The surface that the binder covered on MraZ, a transcriptional regulator from Alphaproteobacteria, ran across helices, strands and their connecting loops, mixing exposed hydrophobic side chains with acidic ones. The binder was an 89-residue minibinder that made its contacts through two helices. All structures and all differences in binding described here came from computation, not from experiment.

Target sequence: MAEGTKARAFISTTTVKVDAKGRLSVPAPLRTQLVAMGGEEELVAYPNFKLPCIECCHRDRLDQMCEATDELDVFSEQVDDIQGLIFGLSQALAWDTTGRITLPDLFIEHARIAGAAVITGMGRTFRIWNPEEYKADLAARMQRAKAEGLSLVLSRSGVGK

Starting binder, the first baseline: GLSFAEQEAELEDLLRRAQRRRERLREQLEFVQRRYERDRRAHHGSKRSYERTERFYERLIGWAERRLARIEEVIAELKRQLAELRHHH

Structure prediction before any mutation:
Amino acid sequence: MAEGTKARAFISTTTVKVDAKGRLSVPAPLRTQLVAMGGEEELVAYPNFKLPCIECCHRDRLDQMCEATDELDVFSEQVDDIQGLIFGLSQALAWDTTGRITLPDLFIEHARIAGAAVITGMGRTFRIWNPEEYKADLAARMQRAKAEGLSLVLSRSGVGK
Amino acid sequence: GLSFAEQEAELEDLLRRAQRRRERLREQLEFVQRRYERDRRAHHGSKRSYERTERFYERLIGWAERRLARIEEVIAELKRQLAELRHHH
């Protein structure tokens, strides 16, 4: 299935200011990508389940999560927990004419956002971080990559039959 | 393999677990439906903004409904297996 031929991955990293009311500008490349994926001037966001950041995606990602959970053990408590967190905590956030969204207080508290945020692409999602937490997460990822010998193997004929 | 009693006990346990999960899924569906109704009644924005909220909740409710439908299928199958096991013993 050529799912990705119409959409590009969310990439790059940008630091933005966050005002006292929790408003921030969503970088234009991310807004353009979201609209290209489905035509709405919005994103879906929820507190990341493991990390002190906000996970952001296109609304179709919820369908993808549902499809993935359809293939899991029906008795999985992890799926119940994920679904309950999404039902309770997810928000559709529309940006205004200047490209700004307002973060709910719960998101600000979860990610410890104050004054500035780092918005970083993760491929199918992007994340909003407190800058210090982002630096710590990035450093930890780099350290694990060195310790584990992480590499990519790319193949000309890897797509396939 | 398993004896009749062991097979019956295993199926009965799975059925009880599936029925408990069905009740939790019903509660989750009711929760998201109430959240939708609350947000719908509080909505004061444009028609476009209203339609975005509606589509968001349709996805969450659809997800809950699909999971509920799947657990109902599991329960029906476990009941069939129990009936078959008991009939052939």

The first mutant, R21->D/V74->Y, was expected to be a far weaker binder, and it could not be placed reliably on the target. Binder R21, in helix 1, had hydrogen-bonded to the backbone of target V74, F75 and S76 and formed a salt bridge with target D80. Aspartate would probably repel D80, although the change at binder V74, a marginal helix 2 contact, may also have contributed.

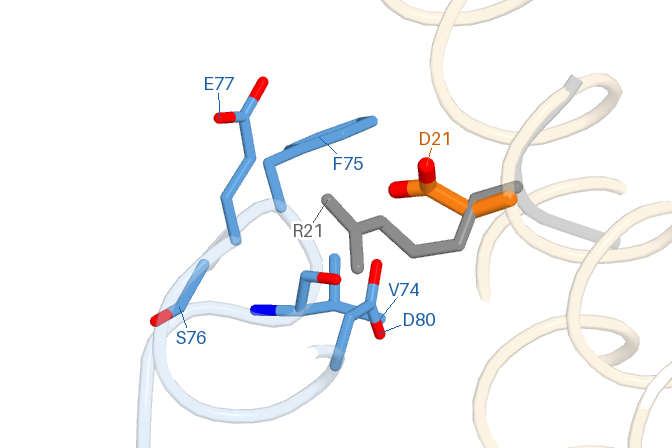
R21->D laid onto the baseline pose near target F75, S76 and D80, with the old side chain gray, the new one orange and target residues blue. Here and below, any dashes link polar atoms that lie close in one sampled model; a bond that most other predictions lack is treated as absent in the text.

With R52->A/R59->F, both in helix 2, predicted affinity increased. Binder R59 had formed salt bridges with target D60 and D63 but sat close to the like charge of the target's own R59. Phenylalanine packed against target R59, L62, D63 and C66, while alanine at binder position 52 gave up a salt bridge to target E42. Less repulsion and more nonpolar packing may have outweighed the lost ion pairs. This mutant became the baseline.

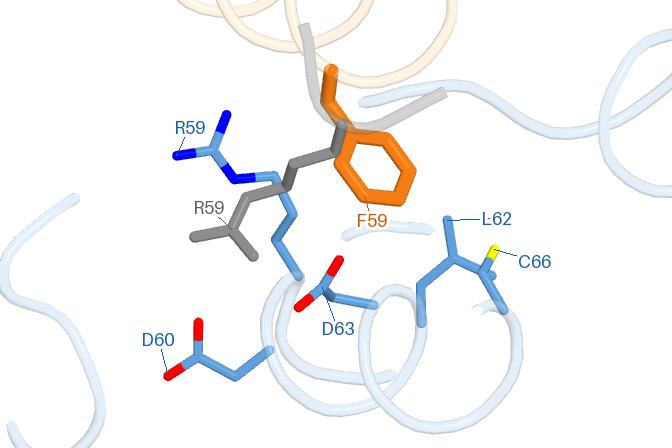
R59->F beside target R59, L62, D63 and C66.

F59->N was expected to reduce affinity. The asparagine only grazed target R59 and D63 and no longer packed against L62 or C66. Since both side chains are neutral, the ring's packing seemed to matter beyond the mere removal of a charge. F59 was kept.

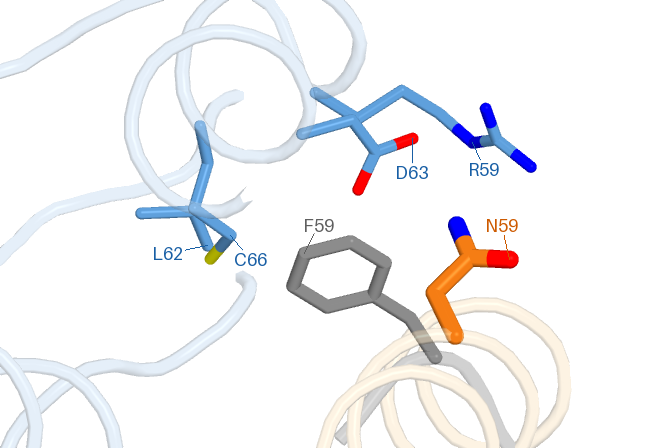
F59->N with target R59, L62, D63 and C66.

For F56->L/W63->N, predicted affinity was essentially unchanged. In helix 2, leucine kept the phenylalanine's contacts with target V44, S90, Q91 and A92 but lost L62. Asparagine gave up the tryptophan's packing on target C66, Q83, I86 and F87 and its hydrogen bond to D70. Binder R67 gained a salt bridge with target D70, so gains and losses may have cancelled. The baseline stood.

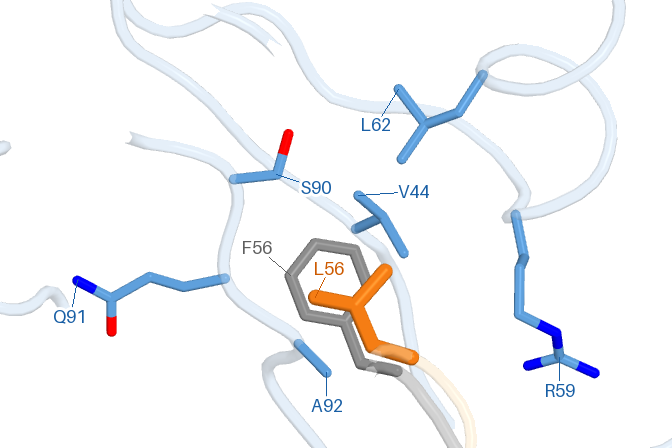
F56->L among target V44, L62, S90, Q91 and A92.

The predicted effect of A52->E was negative. Where alanine had made only glancing contact, glutamate put a negative charge next to target E40 and E42, and binder F56 lost its packing on target V44 and L62. Repulsion from the acidic patch was the likely cause, and alanine was retained.

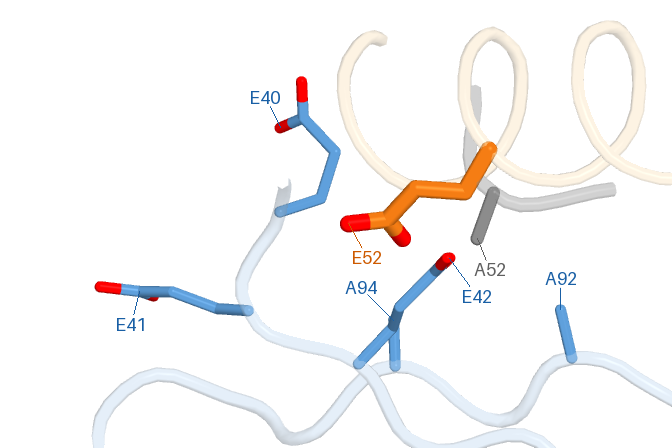
A52->E near target E40, E41 and E42.

F56->L on its own was expected to enhance affinity. Leucine packed against target S90, Q91 and A92 but, in this model, not V44 or L62, so the contacts did not explain the gain. Because the same change had brought no benefit alongside W63->N, removing the tryptophan had probably carried a cost. L56 entered the baseline.

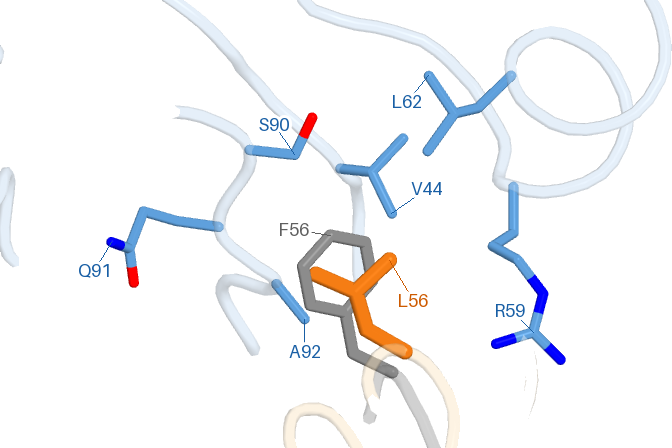
F56->L with target V44, L62 and S90 to A92.

Predicted affinity decreased with A52->V/W63->L. Valine added packing on target A92 and A94. Leucine still reached target C66 and F87 but lost the tryptophan's contacts with D70, Q83 and I86, including the hydrogen bond to D70. This again suggested that the site suited a broad ring with a hydrogen-bond donor, though the valine's share was not separated. Neither change was kept.

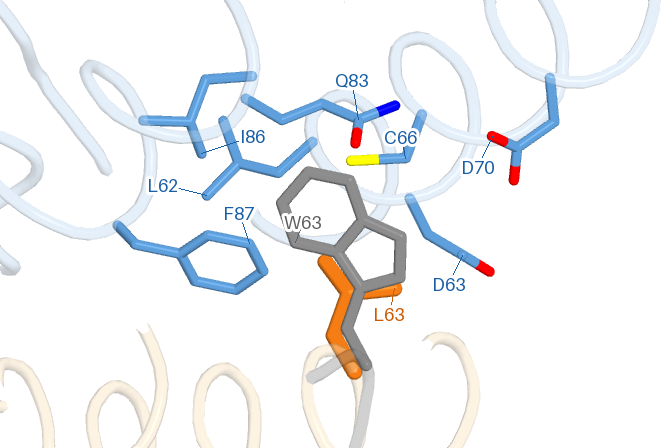
W63->L facing target C66, D70, Q83, I86 and F87.

S49->Q/R67->A, in helix 2, gave a mutant expected to be a stronger binder. Serine had scarcely reached target A94, whereas the longer glutamine packed against it and hydrogen-bonded to the backbone of target A92 and A94. Binder R67 had only brushed target D70 and Q83 in this baseline, so alanine sacrificed little. An amide suits the exposed backbone of a strand and offered a plausible explanation, but the changes were tested only together. Both were carried forward.

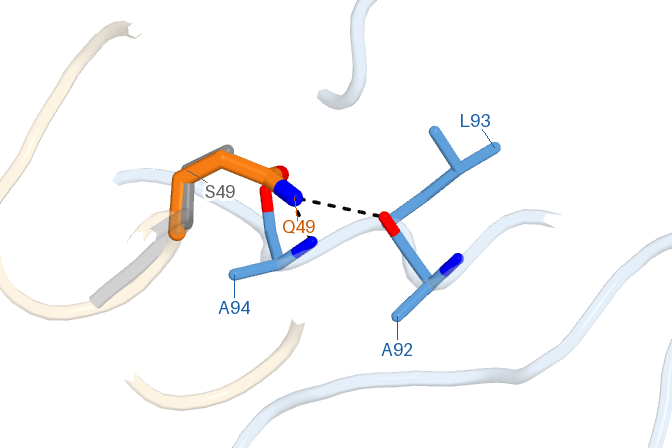
S49->Q alongside target A92, L93 and A94.

T53->M/R55->W had a strongly negative predicted effect, with no dependable model of the complex. In helix 2, R55 had packed against target E40 and R59 and formed a salt bridge with E42, while T53 lay at the fringe of target A92. Either the lost charge or the added bulk could have been responsible, and the baseline was retained.

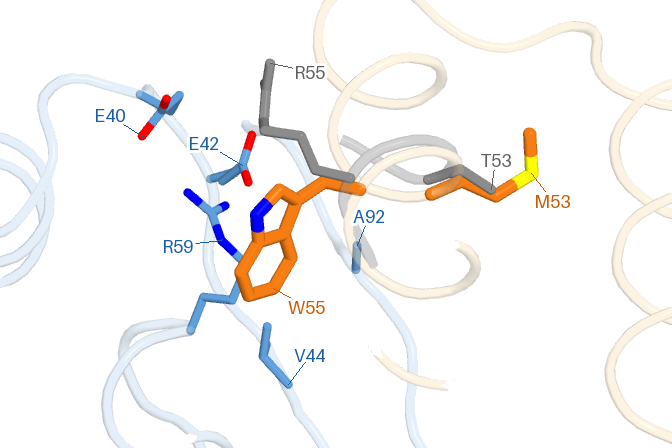
R55->W and T53->M laid onto the baseline pose near target E40, E42, R59 and A92.

The R48->W/A52->K mutant was expected to be a weaker binder. Tryptophan, in helix 2, still packed against target E41 and A94 but lost the arginine's salt bridge to E41 and its hydrogen bond to the backbone of target W95. Lysine paired with target E40, while the salt bridge from binder R55 shifted from target E42 to E40. The new pairings apparently did not offset the losses, and both changes were dropped.

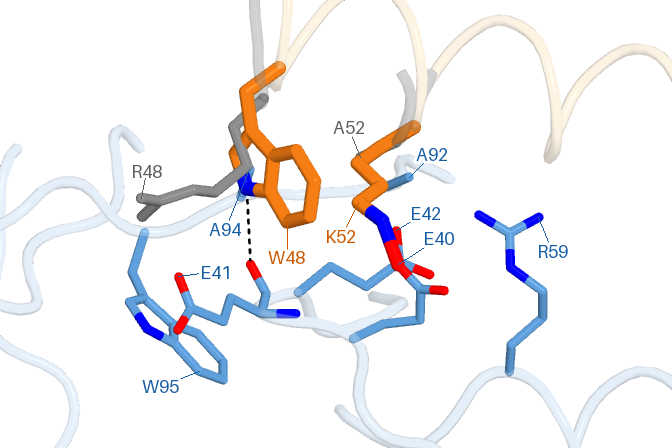
R48->W and A52->K near target E40, E41, E42, A94 and W95.

L25->R/Q28->D, in helix 1, increased predicted affinity. Leucine had only skimmed target Q83, whereas arginine formed a salt bridge with target D80. Aspartate packed against target F87 much as glutamine had, and binder R21 gained packing and a backbone hydrogen bond at target F75 while losing its bond to Q83. Extra positive charge near D80 may have helped, although neither change was tested alone. The pair joined the baseline.

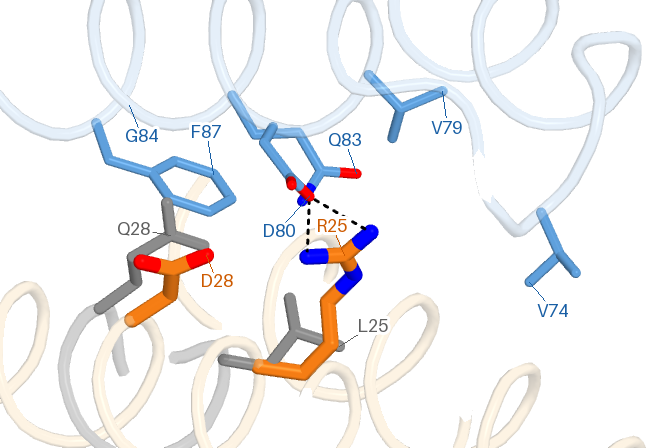
L25->R and Q28->D beside target D80, Q83 and F87.

Predicted affinity fell sharply with T53->D/R70->N, and the binding mode became uncertain. Binder T53 had made little contact, but R70, in helix 2, had engaged target D70 through packing, a salt bridge and a backbone hydrogen bond. Short, neutral asparagine seemed unlikely to replace these. The baseline stayed.

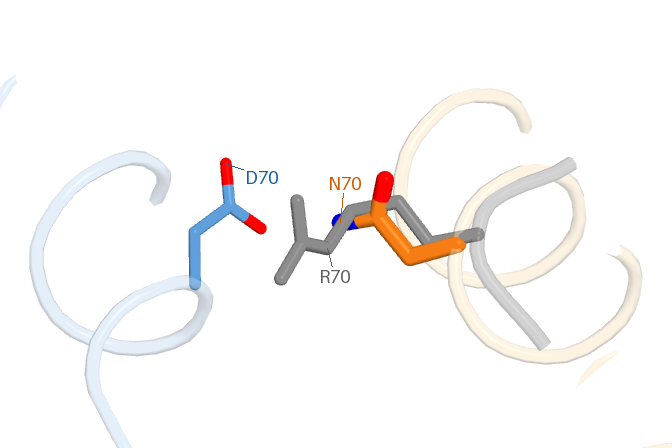
R70->N in the double mutant, laid onto the baseline pose at target D70.

R70->N alone was also expected to reduce affinity greatly, again without a trustworthy complex. This change was therefore sufficient for the loss, which suggested that the arginine's reach and charge anchored helix 2 to target D70. R70 was kept.

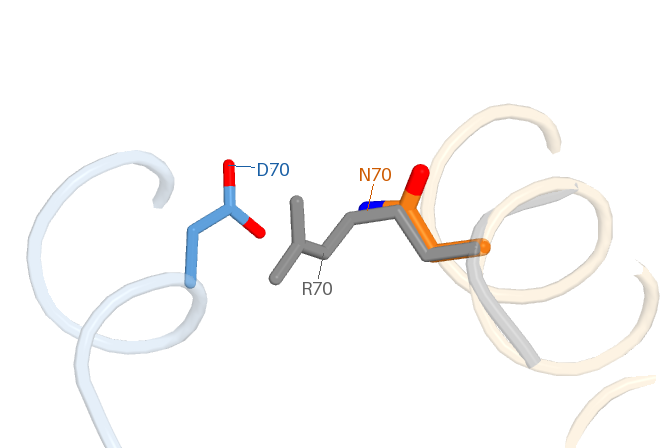
R70->N as a single change, laid onto the baseline pose at target D70.

For R21->E, the predicted effect was severely negative, and no reliable placement emerged. The arginine had packed against target F75, bonded to its backbone and paired with D80. Glutamate, like aspartate earlier, could neither donate that hydrogen bond nor complement the acid. R21 remained.

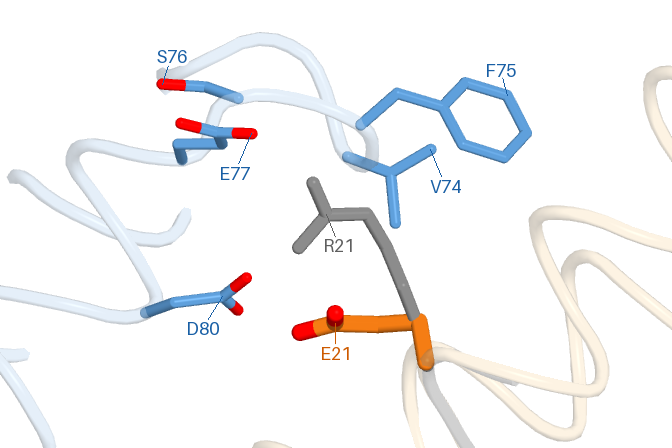
R21->E laid onto the baseline pose near target F75, S76 and D80.

T53->D left predicted affinity about the same. Aspartate, like threonine, made only slight contact with target A92, though binder L60 lost its packing on target F87. The result pointed to R70->N as the cause of the earlier double mutant's loss. The change was not adopted.

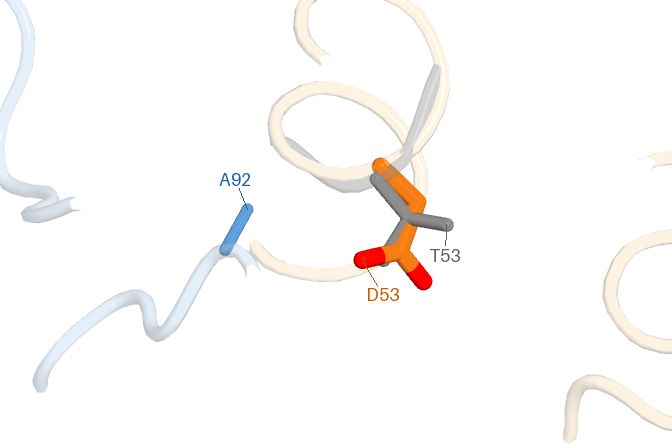
T53->D next to target A92.

The best design carried L25->R/Q28->D/S49->Q/R52->A/F56->L/R59->F/R67->A. It was expected to be a far stronger binder than the starting design, and its interface was modelled with confidence.

Final binder: GLSFAEQEAELEDLLRRAQRRRERRREDLEFVQRRYERDRRAHHGSKRQYEATERLYEFLIGWAERALARIEEVIAELKRQLAELRHHH

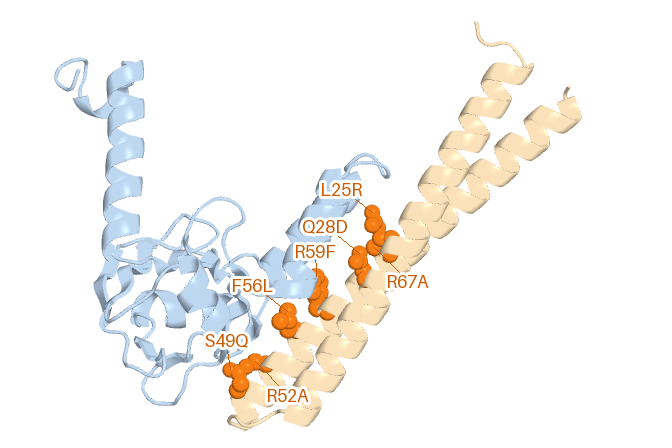
The final complex, with the target pale blue, the binder pale orange and the side chains that differ from the start as orange spheres.

Overall, the predictions favored long, positively charged side chains facing the target's acids. The clearest cases were binder R21 at target F75 and D80, and binder R70 at target D70. Paired changes also supported binder R25 at target D80, and binder R48 and R55 at target E40 to E42.

Between these anchors, the models preferred hydrophobic packing: binder F59 on target L62 and D63, binder W63 across target C66, Q83, I86 and F87, and leucine over phenylalanine at binder position 56. Binder Q49 appeared suited to the backbone of target A92 and A94, and alanine was present at binder position 52 in every improved design. Binder L14, R17 and A18 covered target F75, and binder V32, L60 and A64 covered target F87, but these went untested. The predictions argued against acids at binder positions 21 and 52, asparagine at 59 or 70, and probably smaller side chains at 63.